# Mutating a helical minibinder against FliT

A single tryptophan sits in the flagellar protein FliT from Enterobacterales, on a helical surface that mixes greasy side chains with charged ones. Our 72-residue minibinder is modelled with two helices lying against that surface.

The target: MYGIQPLSHAYRNILSISESMLDLAKRSEWDSLVKLEMEYLQAVAKTTELMPISEVDSAMQTELRRVLAKILDNEAEIKRLLQARMDELSQIIGKTSRQQAVTHTYGQFSDNEGYPNDLL

The starting binder: MEEEFEEIKAMWQKVMALLSIVKNSDDDDDDIDIVRIELEGFREYLKVRVKTEPIIRAIYLALNEEEEEEEQ

Folding the sequences together gives this model.
């Protein structure tokens, strides 16, 4: 119905929020990133209320393609950072479990000599 | 369904599994508290991403299909 400015603003708003979220992820400030999640969801959902992307002219389509590509790049990098941190946390959890098992087994005796109390 | 969406679901499952392990641990360790807080943040992030990623990708793919047809 209206001109191209509301469409462009909606997509640039998504980009702006995604750039803020990426910056927070790089700083490992995931709790602050969570505070942006509702705003991000609302910004993305707003695109479903706008005119179909196929109805905008070719020049605008080219610009929106660039904006969307950057948004997807930002999301991919946030995902990569999250996966890397999850792997670190998983190793921390696994190390703690291994040390508990070693303490119970090793602190008793040599191989296969069980302490009467196996509850661990 | 896209490969990216399946990755998000796999990450969600991993976060939930790690939270289950941490929840069942006796919590006398500050490192475990930090791990829990971060995993809870990851859970909330992934809840939103499951909703937003399909929308954004569908628009991007539609724009790419328009460009390919125009060039052909």
């Amino acid at each position: 119905m209206y001109g191209i400015q509301p469409l462009s603003h909606a997509y640039r708003n998504i980009l702006s929020i995604s750039e803020s979220m990426l910056d927070l992820a790089k700083r490992s400030e995931w709790d602050s990133l969570v505070k942006l999640e509702m705003e991000y969801l609302q910004a993305v959902a707003k695109t479903t209320e706008l005119m179909p992307i196929s109805e905008v002219d070719s020049a605008m389509q080219t610009e929106l393609r660039r904006v969307l590509a950057k948004i997807l790049d930002n999301e991919a990098e946030i995902k990569r950072l999250l996966q890397a941190r999850m792997d670190e946390l998983s190793q921390i959890i696994g190390k703690t479990s291994r040390q508990q098992a070693v303490t119970h087994t090793y602190g008793q005796f040599s191989d296969n000599e069980g302490y009467p109390n196996d509850l661990l | 369904m896209e490969e990216e969406f399946e990755e998000i679901k796999a990450m969600w499952q991993k976060v939930m599994a790690l939270l289950s392990i941490v929840k069942n641990s006796d919590d006398d360790d500050d490192d475990i508290d930090i791990v829990r807080i971060e995993l809870e943040g990851f859970r909330e992030y992934l809840k939103v991403r499951v909703k937003t990623e399909p929308i954004i990708r569908a628009i991007y793919l539609a724009l790419n299909e328009e460009e390919e047809e125009e060039e052909q």

All structures and effects here are computed from predicted complexes, and none is measured. Each variant is compared with its parent, the best design so far. Mutated residues always belong to the binder, and the partners they touch belong to FliT.

## Ser25Leu, Asp31Glu and Val48Ser

Ser25, in the loop between the binder's helices, and Asp31, in the second helix, have no steady partners. Val48 rests against FliT's Glu37. The predicted outcome is a gain of affinity.

Leu25 now lies against Thr96, Ser97 and Gln100, and the backbone of neighboring binder residue Asp26 hydrogen-bonds to Gln100. Glu31 reaches Ile92, while Ser48 offers Glu37 a hydrogen bond that valine cannot. Any of these could help. This variant becomes the parent.

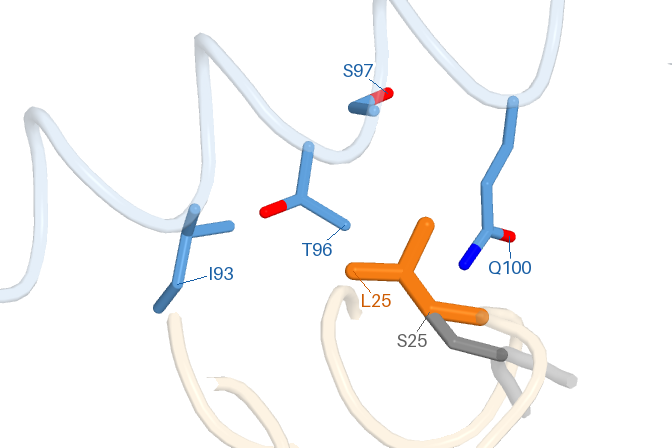
Ser25Leu beside Thr96, Ser97 and Gln100, with the old side chain gray, the new one orange and target residues blue. Dashes in these pictures mark polar contacts in a single prediction; the discussion ignores those that don't recur across predictions.

## Leu39Phe, Tyr45Leu and Tyr60Arg

Along the second helix, Leu39 touches Leu89, Tyr45 spans Met21, Leu33, Glu37, Ile78 and Leu82, and Tyr60 covers Arg65, Leu68, Ala69 and Leu72. Predicted binding trails the parent's by a wide margin.

Leu45 misses Met21 and Ile78, and Arg60 gives up Arg65 and Ala69. Phe39 adds Met86 and Ile93, but its bulk may fit poorly. The blame cannot be divided.

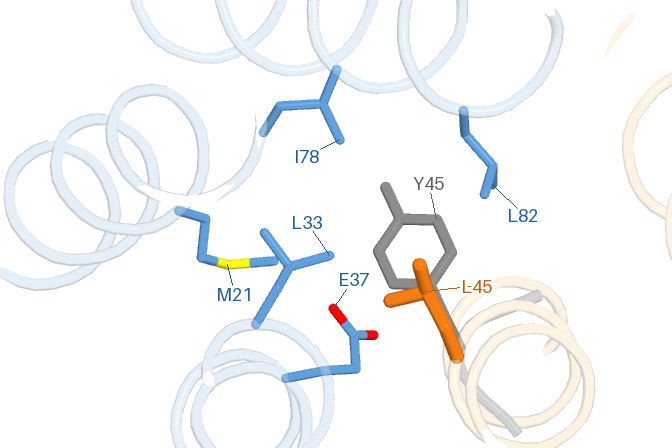
Tyr45Leu among Met21, Leu33, Glu37, Ile78 and Leu82.

## Glu4Met, Glu38Arg and Leu39Ile

Glu4, in the first helix, forms a salt bridge with Lys79. Glu38 forms another with Arg85, and Leu39 meets Leu89. Following these mutations, modelled binding is sharply reduced.

Both bridges vanish, and Ile39 only grazes Leu89 and Ile93. Arg38 reaches Trp30 and Leu89 but brings positive charge close to Arg85, a likely source of repulsion.

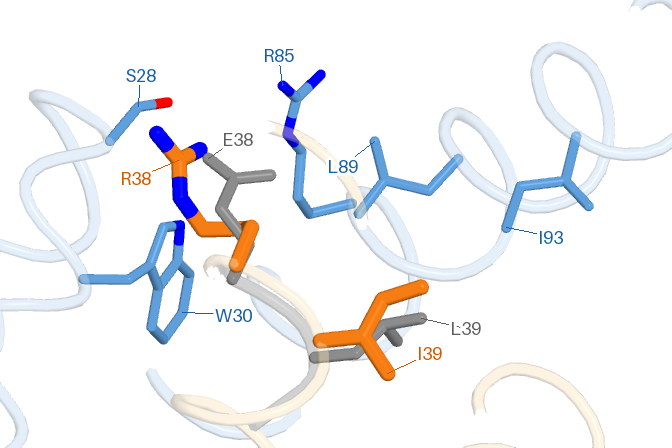
Glu38Arg and Leu39Ile near Trp30, Arg85, Leu89 and Ile93.

## Leu25Ile and Glu53Ser

Leu25 touches Thr96, Ser97 and Gln100, while Glu53, in the second helix, sits near the like-charged Glu75. Applied to the parent, this pair is predicted to disfavor binding.

Ser53 hydrogen-bonds to Glu75, which looks helpful. However, Ile25 loses Gln100, and the binder's Ile56 slips off Ile14 and Leu68. The lost packing may outweigh the new bond.

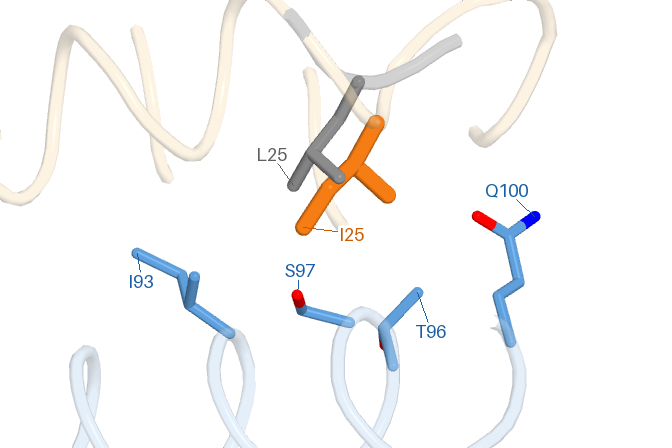
Leu25Ile beside Thr96, Ser97 and Gln100.

## Glu67Lys and Glu70Asp

Near the binder's C-terminus, Glu67 pairs with Arg65, and Glu70 brushes Ser58 and Gln61. With both mutations, binding is expected to stay about flat.

Lys67 still leans on Arg65 despite their matching charges, and Asp70 remains marginal. This peripheral salt bridge apparently contributes little, so the parent stays.

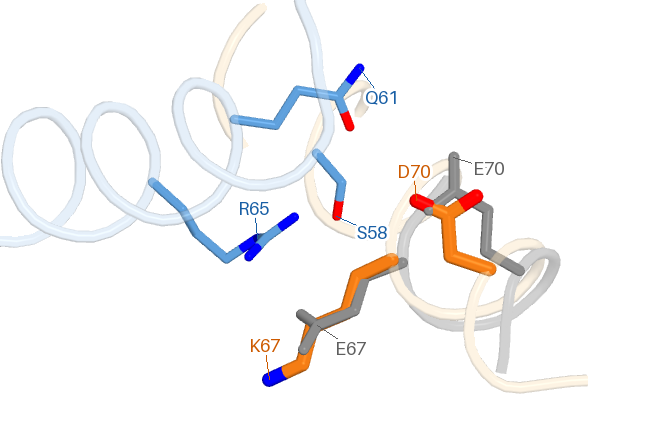
Glu67Lys and Glu70Asp near Ser58, Gln61 and Arg65.

## Leu25Val, Leu39Phe and Ile56Ala

Leu25 lies on Thr96, Ser97 and Gln100, and Leu39 on Leu89. Ile56, in the second helix, nestles among Ile14, Val44, Leu68 and Leu72. The prediction is a large loss of affinity.

The variant cannot be placed reliably on FliT, so there are no contacts to interpret. Alanine could leave a hydrophobic hollow unfilled, though Phe39 is again a suspect.

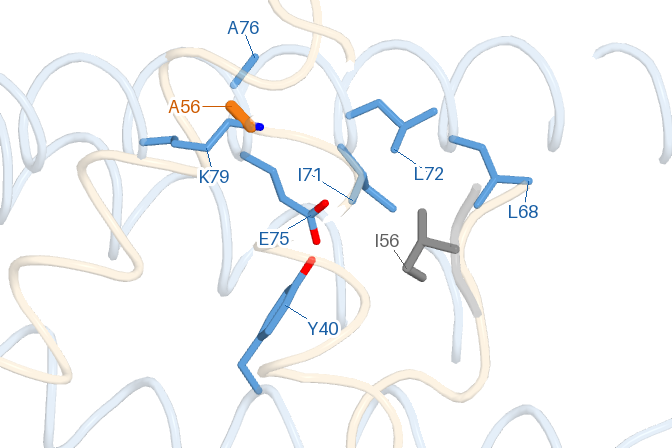
Ile56Ala, with the variant laid onto the parent's pose, near Tyr40, Leu68, Ile71 and Leu72.

## Asp26Glu and Ile59Leu

Asp26 holds Gln100 through a backbone hydrogen bond, and Ile59, late in the second helix, touches Tyr11, Ile53 and Leu68. Computed binding resembles the parent's.

Both replacements keep those partners. A backbone bond needs no particular side chain, and leucine supplies much the same greasy volume as isoleucine. Neither mutation is kept.

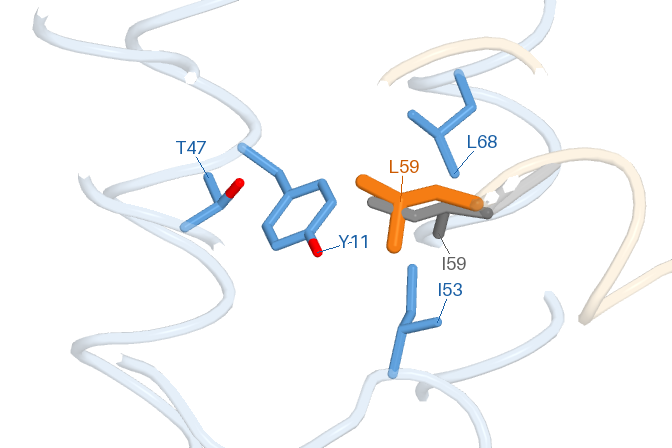
Ile59Leu among Tyr11, Ile53 and Leu68.

## Asp26Glu and Glu66Lys

The change beside Gln100 returns, now with a charge reversal at Glu66, which touches Ser54 and hydrogen-bonds to Gln61. Afterward, predicted binding is essentially unaltered.

Glu26 preserves the backbone bond. Lys66 bonds to the backbone of Ser54 and rests on Gln61, and these neutral partners seem to accept either charge.

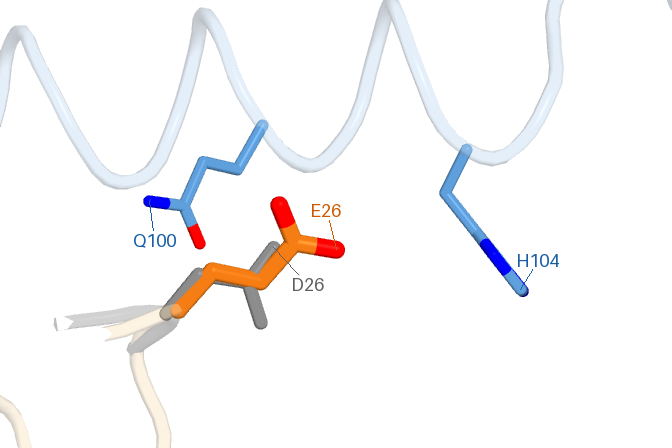
Asp26Glu near Gln100 and His104.

## Leu25Ala, Glu53Gln and Arg57Gln

Leu25 covers Thr96, Ser97 and Gln100, Glu53 sits near Glu75, and Arg57 skims Leu72. Applied to the parent, the set is roughly binding-neutral in the prediction.

Ala25 and Gln57 have no steady partners, and Gln53 hardly meets Glu75. Removing the like-charge pairing may offset the lost loop packing, or Leu25 may matter less than its contacts suggest. The parent is retained.

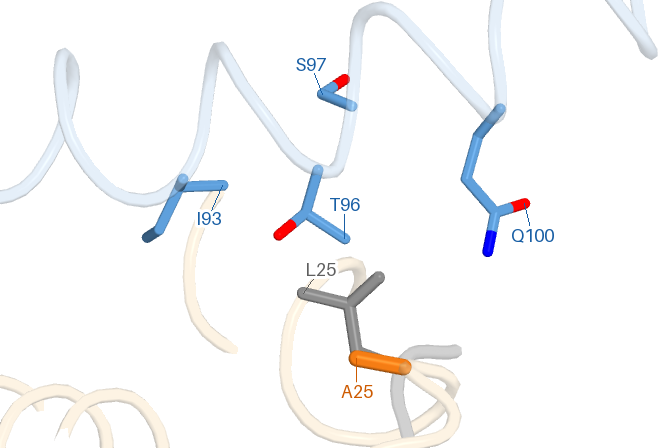
Leu25Ala beside Thr96, Ser97 and Gln100.

## Leu25Asn and Glu38Met

Here the leucine on Thr96, Ser97 and Gln100 turns polar, and the glutamate paired with Arg85 turns hydrophobic. Binding is expected to go down.

Asn25 keeps only Gln100, which the binder's Asp26 releases. Met38 packs against Trp30, Arg85 and Leu89 but cannot form a salt bridge, and that may be a poor trade.

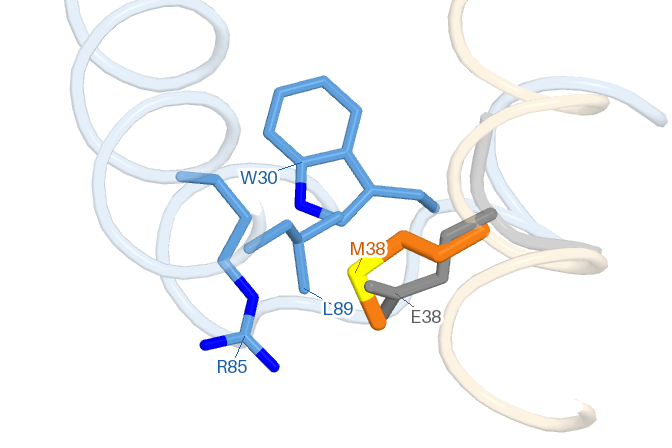
Glu38Met among Trp30, Arg85 and Leu89.

## Leu25Tyr and Ile32Tyr

Leu25 and Ile32, the latter early in the second helix, both touch Thr96, with Leu25 also reaching Ser97 and Gln100. The predicted outcome is a loss of affinity.

Tyr25 hydrogen-bonds to Ser97 and Tyr32 to Thr96. Meanwhile the binder's Asp26 loses Gln100 and its Glu31 loses Ile92, suggesting that the large rings disrupt the local fit.

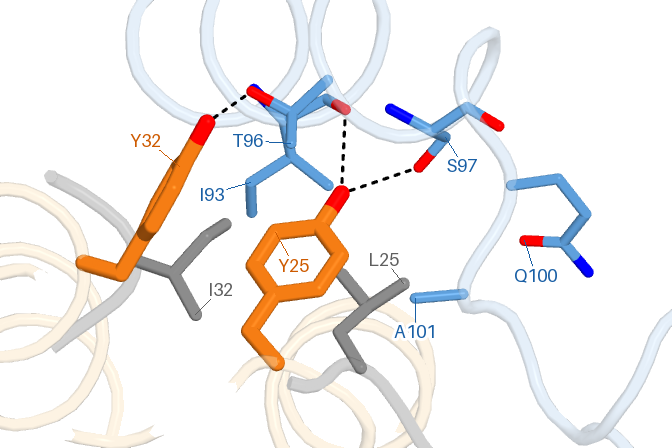
Leu25Tyr and Ile32Tyr near Thr96, Ser97 and Gln100.

## Val15Glu, Leu18Gln and Glu53Val

In the first helix, Val15 touches Met86, and Leu18 touches Ser90 and Ile93. Glu53 neighbors Glu75. Modelled binding falls behind the parent's.

Glu15 lies against Met86 and Ser90, Gln18 scarcely reaches Ile93, and Val53 rests on Glu75. Polar groups probably suit the Met86 and Ile93 surface poorly, since they give up water for little in return.

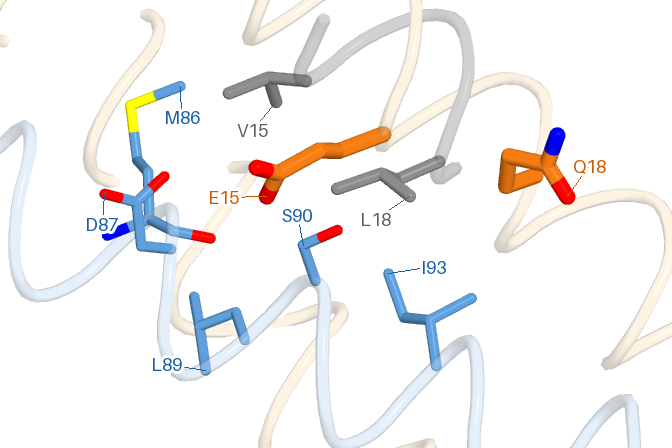
Val15Glu and Leu18Gln near Met86, Ser90 and Ile93, with the old binder laid onto the new pose.

## Asp26Gln, Tyr45Asn and Thr52Ile

Asp26 holds Gln100, Tyr45 fills the patch around Met21, Leu33 and Leu82, and Thr52 meets FliT's Tyr40, Leu41 and Val44. Following these mutations, predicted binding is reduced.

Gln26 keeps the backbone bond and Ile52 keeps the same partners. Asn45 retains only Glu37, through a hydrogen bond, while the binder's Ser48 loses its own bond there. Leaving the greasy patch uncovered is a plausible cost.

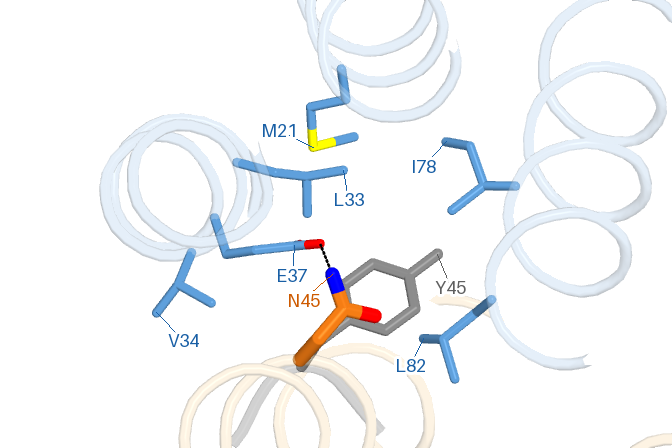
Tyr45Asn among Met21, Leu33, Glu37, Ile78 and Leu82.

## Glu4Met and Gly41Leu

Glu4 bridges to Lys79, and Gly41, in the middle of the second helix, makes only glancing contact with Val34. Applied to the parent, the pair is predicted to favor binding.

Met4 has no steady partner, but the binder's new Leu41 packs against Trp30, Asp31 and Val34. Leucine fills space that glycine leaves empty and is also a better helix former. That makes it the likelier cause, although it is never tested alone. This variant is the new parent.

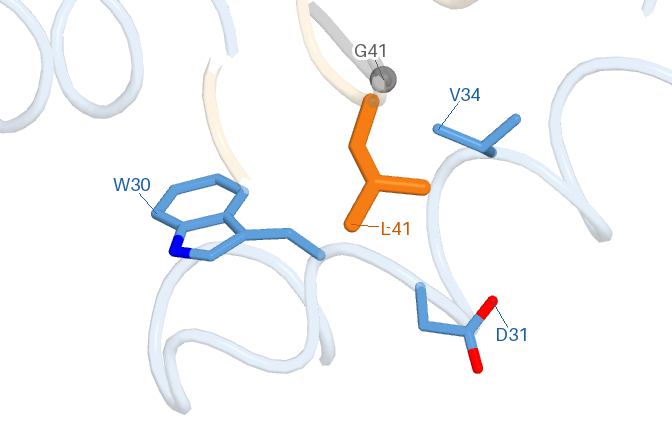
Gly41Leu beside Trp30, Asp31 and Val34.

## Leu39Phe, Phe42Leu and Glu44Leu

Leu39 touches Leu89, Phe42 sits among Trp30, Leu82, Arg85, Met86 and Leu89, and Glu44 grazes Val34. With these mutations, binding is expected to drop steeply.

The binder shifts on FliT, and its Glu7 loses Lys79 and Gln83. Phe39 spreads over Met86, Leu89, Ser90 and Ile93, Leu42 lets go of Leu89, and Leu44 finds no steady partner. Moving the ring from one position to the other seems to upset the central fit.

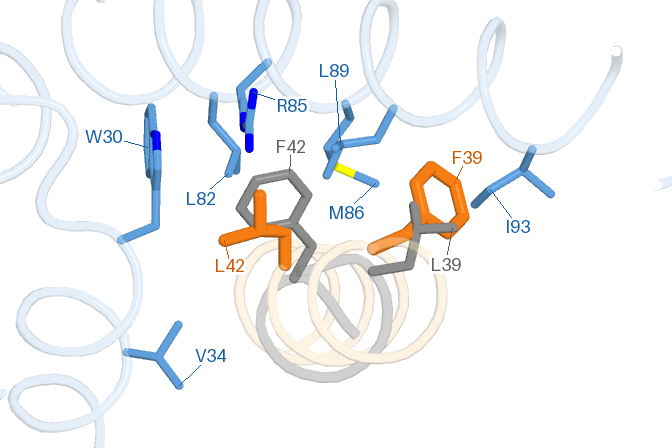
Phe42Leu and Leu39Phe near Trp30, Leu82, Met86 and Leu89.

## Glu38Pro and Arg57Phe

Glu38 now rests on Trp30 as well as pairing with Arg85, while Arg57 lightly touches Leu72. The prediction is a severe loss of affinity.

No trustworthy binding arrangement emerges. Proline removes the charge and tends to break helices, making it the more obvious suspect.

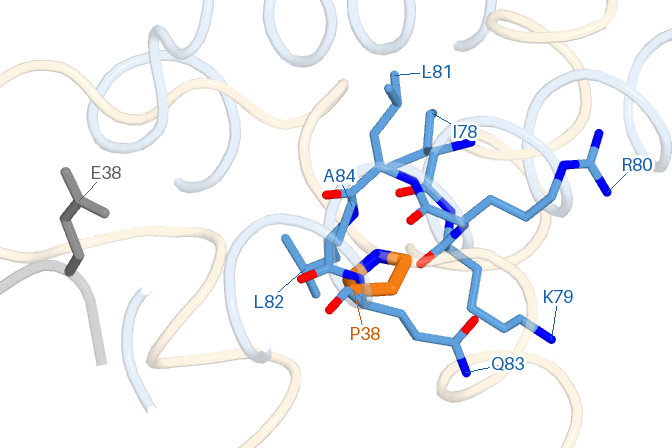
Glu38Pro, with the variant laid onto the parent's pose, near Lys79, Leu82 and Gln83.

## Met4Arg, Glu38Ser and Glu66Asp

Met4 has no steady partner, Glu38 engages Trp30 and Arg85, and Glu66 now only brushes Ser54 and Gln61. Computed binding trails the parent's.

Arg4 skims Lys79, Asp66 loses steady contact, and the short, neutral Ser38 hardly reaches Arg85 or Leu89. The missing salt bridge is again a likely contributor.

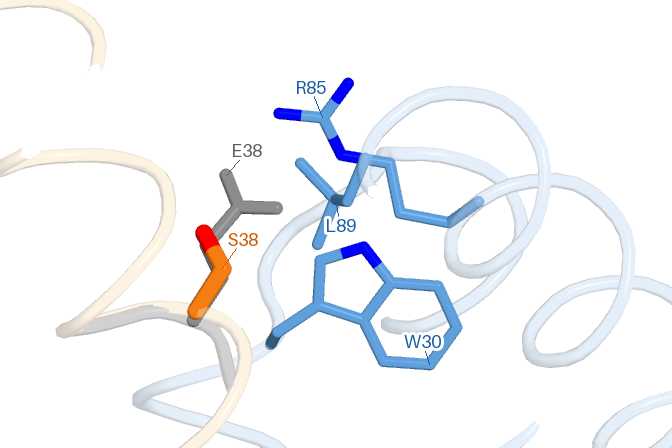
Glu38Ser near Trp30, Arg85 and Leu89.

## Leu39Gln and Leu46Tyr

These second-helix leucines touch Leu89 and Leu82, respectively. Following their replacement, modelled binding is greatly reduced.

Gln39 adds Ile93 and a hydrogen bond to Ser90, and Tyr46 extends to Lys79 and Met86. Yet the binder's Glu7 loses Lys79 and Gln83. A polar amide and a bulky ring may be hard to accommodate in this greasy center.

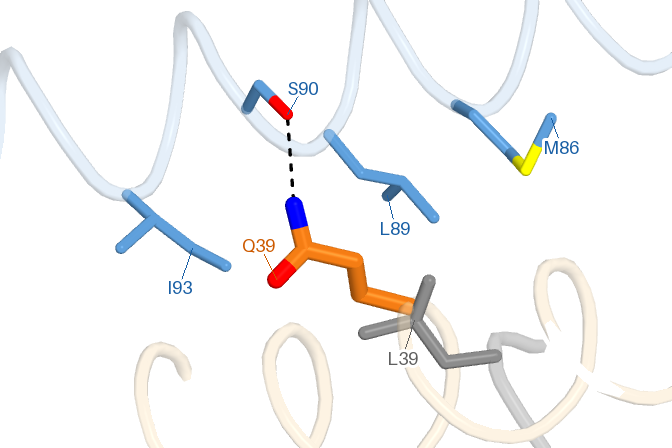
Leu39Gln near Met86, Leu89, Ser90 and Ile93.

## Leu18Ile, Tyr45Val and Ile56Val

Leu18 touches Ser90 and Ile93, Tyr45 spans the patch from Met21 to Leu82, and Ile56 meets Ile14, Val44, Leu68 and Leu72. With all three changed, binding is expected to stay about level.

Ile18 keeps Ser90, Val45 touches Leu33, Val34 and Glu37, and Val56 keeps Val44 and Leu72. The contacts do not explain why so much packing can go, but the tyrosine is evidently replaceable in this combination. The parent stands.

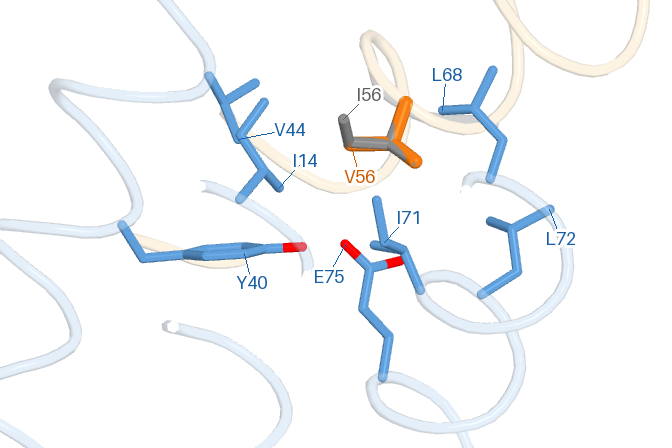
Ile56Val among Ile14, Val44, Leu68 and Leu72.

## What FliT wants from a binder

The best design carries Glu4Met, Ser25Leu, Asp31Glu, Gly41Leu and Val48Ser. It has a confidently modelled interface and is predicted to bind far better than the start.

Its sequence: MEEMFEEIKAMWQKVMALLSIVKNLDDDDDEIDIVRIELELFREYLKSRVKTEPIIRAIYLALNEEEEEEEQ

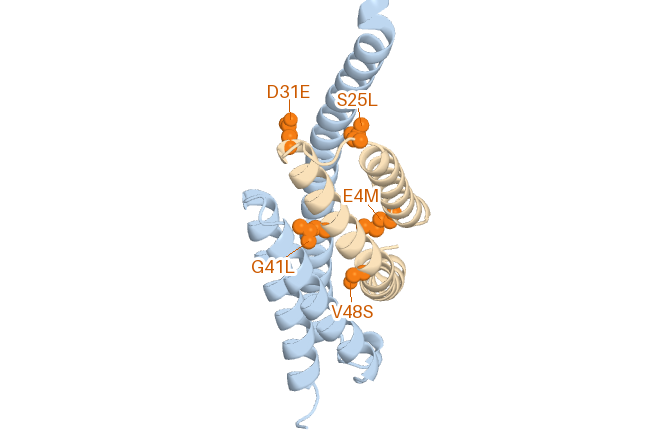
The final complex, with FliT pale blue, the binder pale orange and side chains that differ from the start as orange spheres.

The predictions favor a well-fitted hydrophobic center, with binder Leu39, Leu41, Phe42 and Leu46 covering FliT's Trp30, Val34, Leu82 and Leu89. Beside them, binder position 38 appears to need an acid for Arg85. Every variant that replaces Glu38 or Leu39 is predicted to bind worse, though each also carries other mutations.

Farther out, the predictions favor nonpolar side chains at binder positions 15 and 18, facing Met86 and Ile93, and at 56 and 59, around Leu68. Position 45 accepts tyrosine or, in one combination, valine. The best design also has Leu25 beside Thr96 and Ser48 bonded to Glu37, although neither is shown to be essential. Binder positions 66 and 67 seem to tolerate either charge.

The changes to avoid, going by these predictions, are positive charge facing Arg85, proline in the second helix, polar groups on the greasy patches and aromatic bulk at binder position 39. New contacts help only if the rest of the interface keeps its fit.